A binder for this site has to cover a strip of exposed leucines and an isoleucine while accommodating the arginines and acidic residues around them. Nonpolar side chains gain from being buried, but a charge that loses its water usually needs a polar partner in exchange. The target was a four-helix bundle protein from a Saprospiraceae bacterium.

Target sequence: MPSNHALDSIENFRRESLSLLLQIDQNIRELSAWTRMHEGRPSRALVEDMNRLKLRRTSLIRLLEELEGASSAYWAVRKKDAQRLFRRGRAALQSVTETIGRSQR

Starting design, a 68-residue helical minibinder: SSSSSEIRAYLRLLILGLESEEDAKSAKSIVRFAFRSGEIDEETYREFLRAIEEFRRRRRARESSSSS

The two are predicted to dock like this:
Amino acid sequence: MPSNHALDSIENFRRESLSLLLQIDQNIRELSAWTRMHEGRPSRALVEDMNRLKLRRTSLIRLLEELEGASSAYWAVRKKDAQRLFRRGRAALQSVTETIGRSQR
Amino acid sequence: SSSSSEIRAYLRLLILGLESEEDAKSAKSIVRFAFRSGEIDEETYREFLRAIEEFRRRRRARESSSSS
């Protein structure tokens, strides 16, 4: 996981957010494949995790579009909200890991 | 860099695994961000965009033929 310093500059934030988007997208695909193999019998927790990941994917994409070409002044105003949205995406990934871990006990 | 080849490999898998219009829209955005960040070059970017649009075209054709 990146340190808080890694999210301070807009360049680093974009790079870390791209990495996070790839992880989110990969997990959505893996969850979708799993549900197809199990004839559409996913748990409520798994469905909620997948929907949350899709929400975070959309939100991060919109944020990165907003930040494209952004000035340093704009970044200074937006940074805390952007970092919060990044942390929400990371939390959605943690939830998937915990849900899968519970099902494998 | 060495991480660029890994990102290119992930993007190729992402595109090969497209199953929905929602995923295709997301893939276009992700590929654009990879290009803007310097992780892929323009030739690779255009290649991935063409593959995504081909998926969308095939999907639309399949939907039209089943309704007509």

All structures and outcomes described here were computed, and none came from a binding experiment. Each variant was built on the best design so far and compared with it.

S26A, in the binder's second helix, ranked better. Serine had hydrogen-bonded to target R57 and rested against it. Alanine kept only the nonpolar contact, while binder I30 gained one with target L21. The hydrogen bond was evidently dispensable, perhaps because alanine favors a helix and suits the hydrocarbon stretch of an arginine. The mutation was kept.

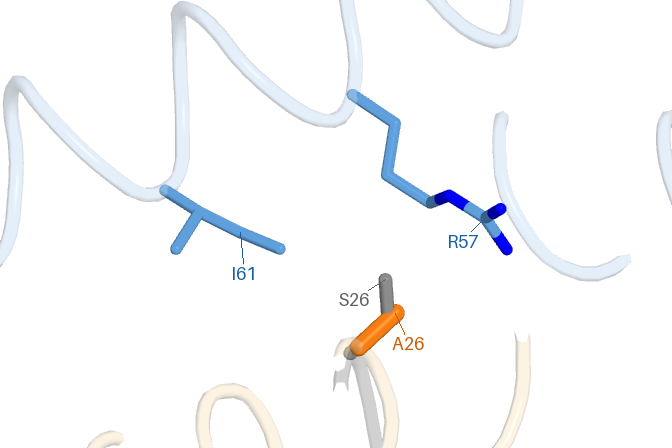
S26A near target R57 and I61, with the old side chain in gray, the new one in orange and target residues in blue. Dashes in these pictures mark polar contacts in a single prediction; the text follows the consensus of the predictions, so the two can differ.

With A34F, further along that helix, the modelled interaction got weaker. Alanine had only grazed target L18. Phenylalanine reached target L22, but binder I7 lost its hold on that leucine, and binder Y10 and E22 also lost contacts. The ring may have displaced its neighbors, so alanine stayed.

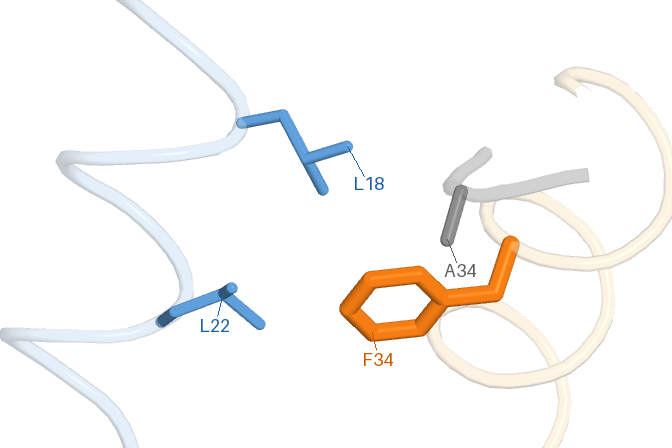
A34F with target L18 and L22.

F33D+E39Y ranked far worse and was discarded. Binder F33, in the second helix, had lain against target L21, I61, L64 and E65, whereas E39, in the following loop, had hardly met target L18. The variant could not be placed reliably on the target. An aspartate on a nonpolar patch beside a glutamate is a plausible cause, though the two mutations were not separated.

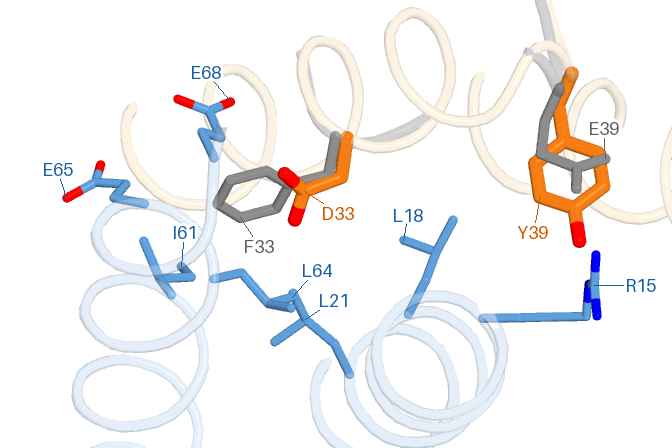
F33D+E39Y laid onto the earlier design's pose, with target R15, L18, L21, I61, L64, E65 and E68.

F33L+S37L, both in the second helix, strengthened the modelled interaction. Binder L33 retained the ring's contacts with target I61, L64 and E65, though not L21. At position 37, serine had merely brushed target L18, while leucine settled against both L18 and R14. This probably extended the buried nonpolar surface, but the variant alone could not divide the credit. Both leucines were carried forward.

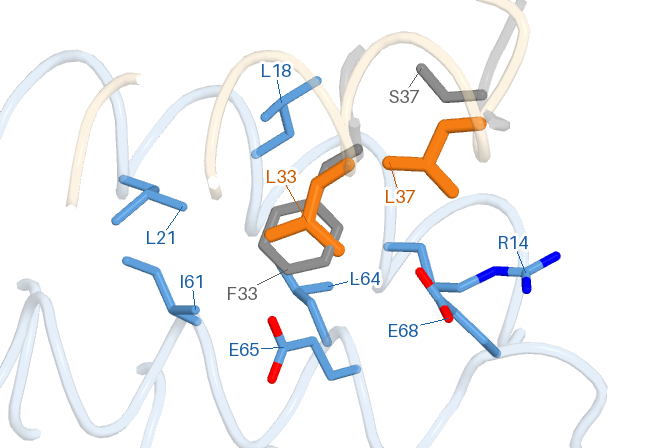
F33L+S37L with target R14, L18, L21, I61, L64, E65 and E68.

E22M, near the start of the second helix, ranked worse. Glutamate had formed salt bridges with target K54 and R57, and methionine made only a glancing contact with R57. An uncharged side chain seemed a poor match for this basic patch, and E22 remained.

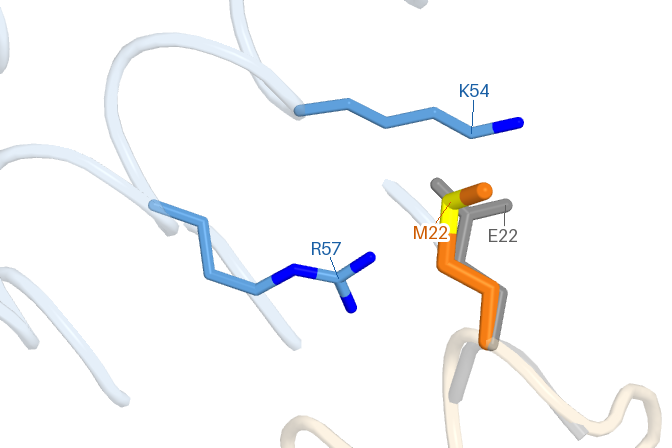
E22M with target K54 and R57.

A27P made the modelled interaction much weaker and was dropped. Alanine had been at the fringe of target R29, and proline had no consistent partner, yet binder E22 lost its salt bridges to target K54 and R57. Proline cannot donate a backbone hydrogen bond, so it may have distorted the second helix. A residue can matter for shape while contributing little contact.

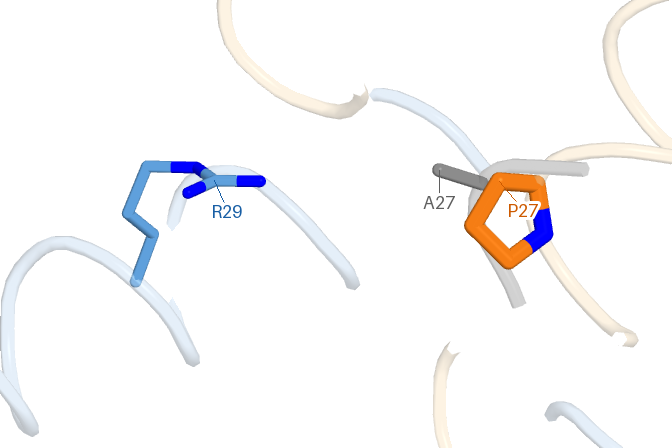
A27P with target R29.

E39S left the ranking about where it was. This loop glutamate had skimmed target R15 and L18, and serine skimmed only L18. Elsewhere, binder Y10 gained a hydrogen bond to target D25 and binder E22 lost its bridge to target R57, with no clear net effect. The mutation was not adopted.

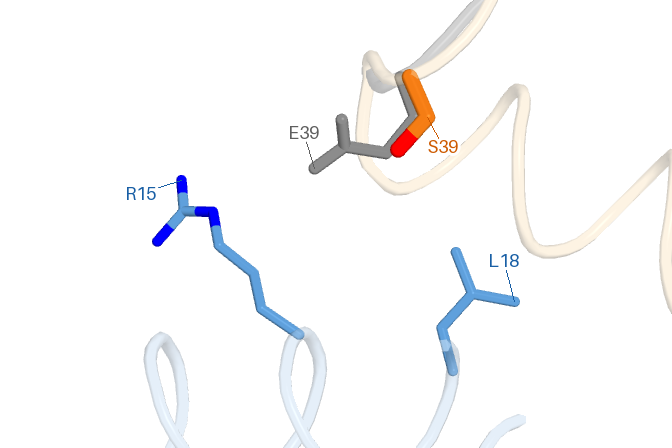
E39S with target R15 and L18.

For Y10K, in the first helix, the modelled interaction got stronger. Tyrosine had leaned on target L22 and Q26 and hydrogen-bonded to the L22 backbone, while lysine kept just the side-chain contact with L22. Binder I7 now met target L18, and binder E19 and S29 gained hydrogen bonds to target S32 and E65, respectively. Other contacts disappeared, including the bridge from binder E22 to target R57. Lysine made no salt bridge itself, so the benefit may have come from letting the binder settle differently. K10 joined the best design so far.

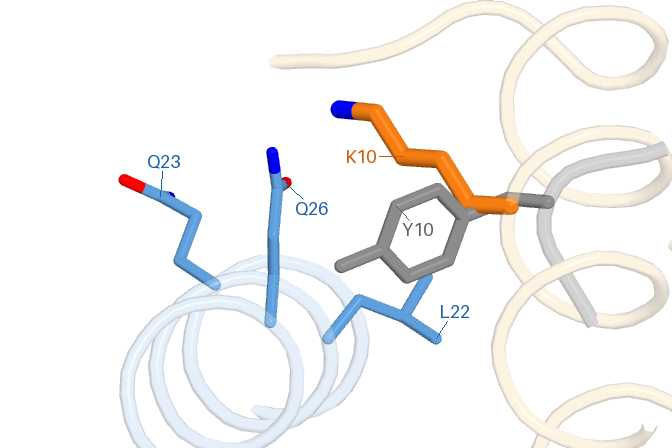
Y10K with target L22, Q23 and Q26.

I7V, also in the first helix, ranked about the same. Isoleucine had rested on target L18, and the shorter valine scarcely reached it. That contact apparently contributed little, and I7 was left in place.

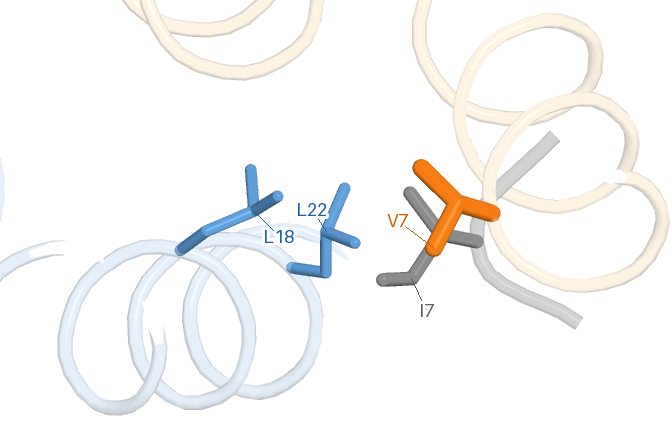
I7V with target L18 and L22.

S29G+R59D produced no clear change in the modelled interaction. In the second helix, glycine gave up serine's hydrogen bond to target E65 and most of its contact with target I61. Position 59, in the third helix, had no regular target partner with either charge. The serine's contacts looked expendable, although compensation between the mutations could not be excluded. Neither was kept.

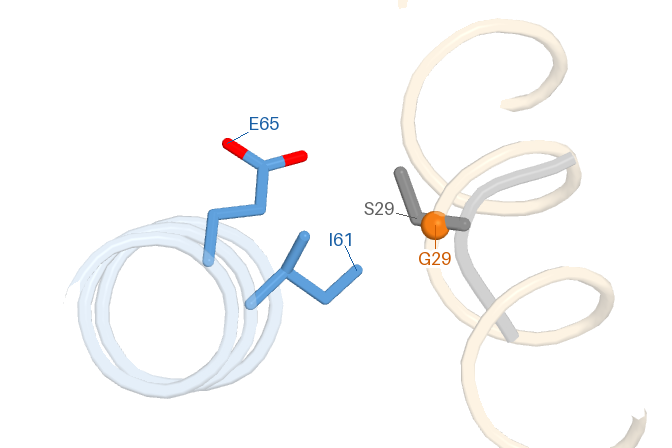
S29G with target I61 and E65.

R36H, late in the binder's second helix, hardly moved the ranking. Arginine had lain against target E68, which histidine only just touched. Opposite charges at an exposed edge often gain little from meeting, because water already stabilizes both. Arginine was retained.

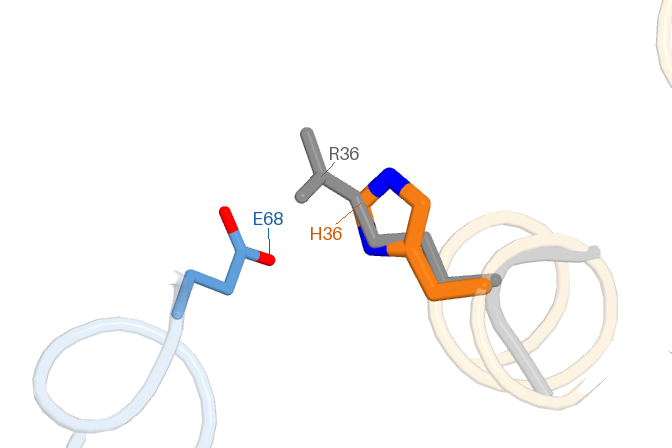
Binder R36H with target E68.

L37S weakened the modelled interaction. Leucine had nestled against target R14, R15 and L18, with a backbone hydrogen bond to R15, whereas serine was left with a faint contact to L18. Binder L33 also slipped off target L18. Because this mutation reversed just one half of the earlier leucine pair, it supported a contribution from L37 itself, probably through covering L18 and the arginine stems. Leucine stayed.

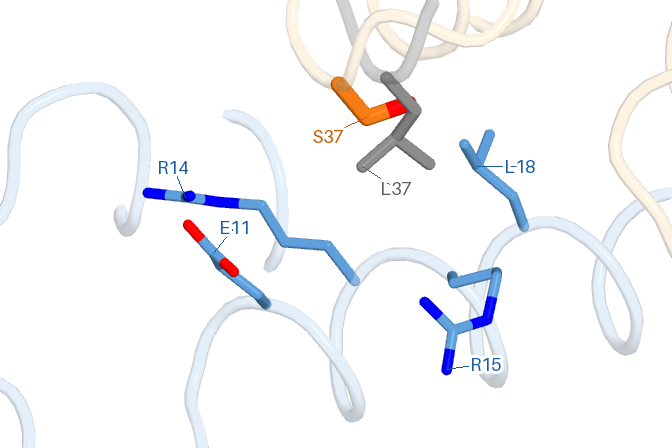
L37S with target E11, R14, R15 and L18.

R32K, in the second helix, ranked level with the best design so far. Lysine preserved arginine's salt bridge to target E68, suggesting that either positive side chain could serve. The design kept R32.

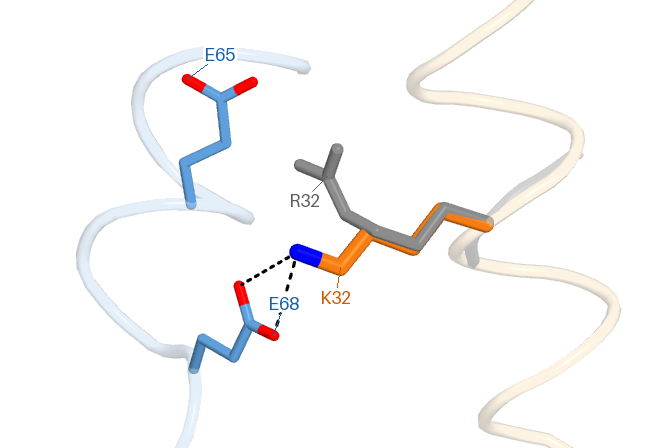
R32K with target E65 and E68.

With E63V, the modelled interaction was essentially unchanged. Neither glutamate nor valine at this third-helix position engaged the target consistently, so the change had little to act on and was set aside.

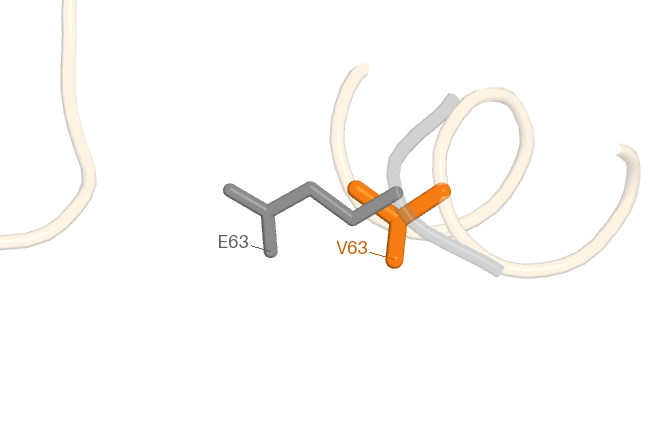
E63V, with no target residue close enough to be drawn.

D23Q, early in the second helix, ranked worse. Aspartate had bridged to target R57 while sitting near the like charge of target D25. Glutamine removed that possible repulsion and met target R29, but lost the bridge. Binder E22 regained its own bridge to R57, while binder L14, E19 and S29 lost contacts. The attraction at position 23 seems to have outweighed the nearby like charge, and aspartate was retained.

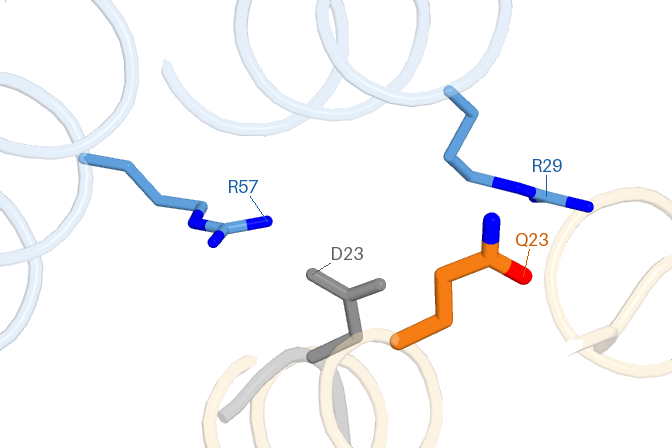
D23Q with target R29 and R57.

S29G+R36S, both in the second helix, ranked about the same and was not taken up. Glycine again lost the hydrogen bond to target E65 and loosened the contact with target I61. At binder position 36, serine exchanged arginine's contact with target E68 for a hydrogen bond to target R14. This agreed with the earlier signs that both positions were tolerant.

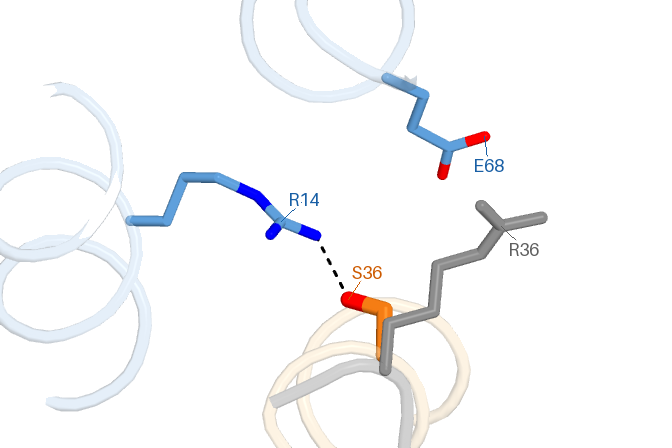
Binder R36S with target R14 and E68.

The best design overall combined Y10K+S26A+F33L+S37L. It ranked far better than the starting design, and its interface was predicted with confidence.

Final design: SSSSSEIRAKLRLLILGLESEEDAKAAKSIVRLAFRLGEIDEETYREFLRAIEEFRRRRRARESSSSS

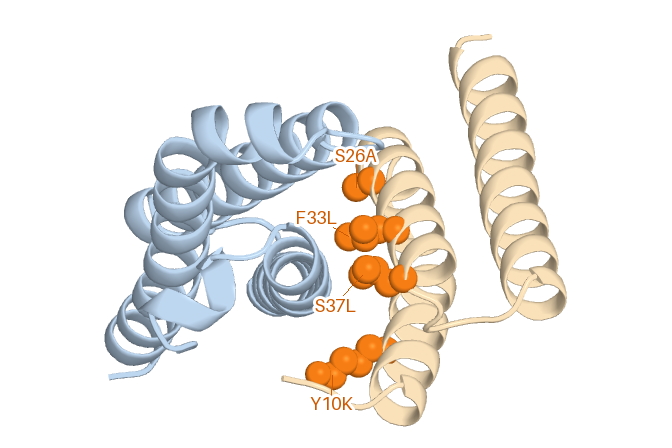
The whole final complex, with the target in pale blue, the binder in pale orange and the side chains that differ from the start as orange spheres.

For this target, the predictions favored a nonpolar face along the binder's second helix. In the final model, binder L33, A34 and L37 gathered around target L18, binder I30 covered target L21, and binder A26 lay against target R57. Leucine at 37 had direct support, while leucine at 33 improved the ranking only as part of a pair. Alanine was preferred to serine at 26 and to phenylalanine at 34. In the first helix, lysine at 10 was preferred to tyrosine beside target L22.

The predictions also favored acidic residues at binder positions 22 and 23, toward the target's basic patch, although only D23 still bridged to target R57 in the final model. Binder positions 7, 29, 32, 36, 39, 59 and 63 tolerated the substitutions tried. The changes to avoid were proline at 27, a bulky ring at 34, a small polar residue at 37, neutral replacements for the two acids and, less certainly, a negative charge at 33.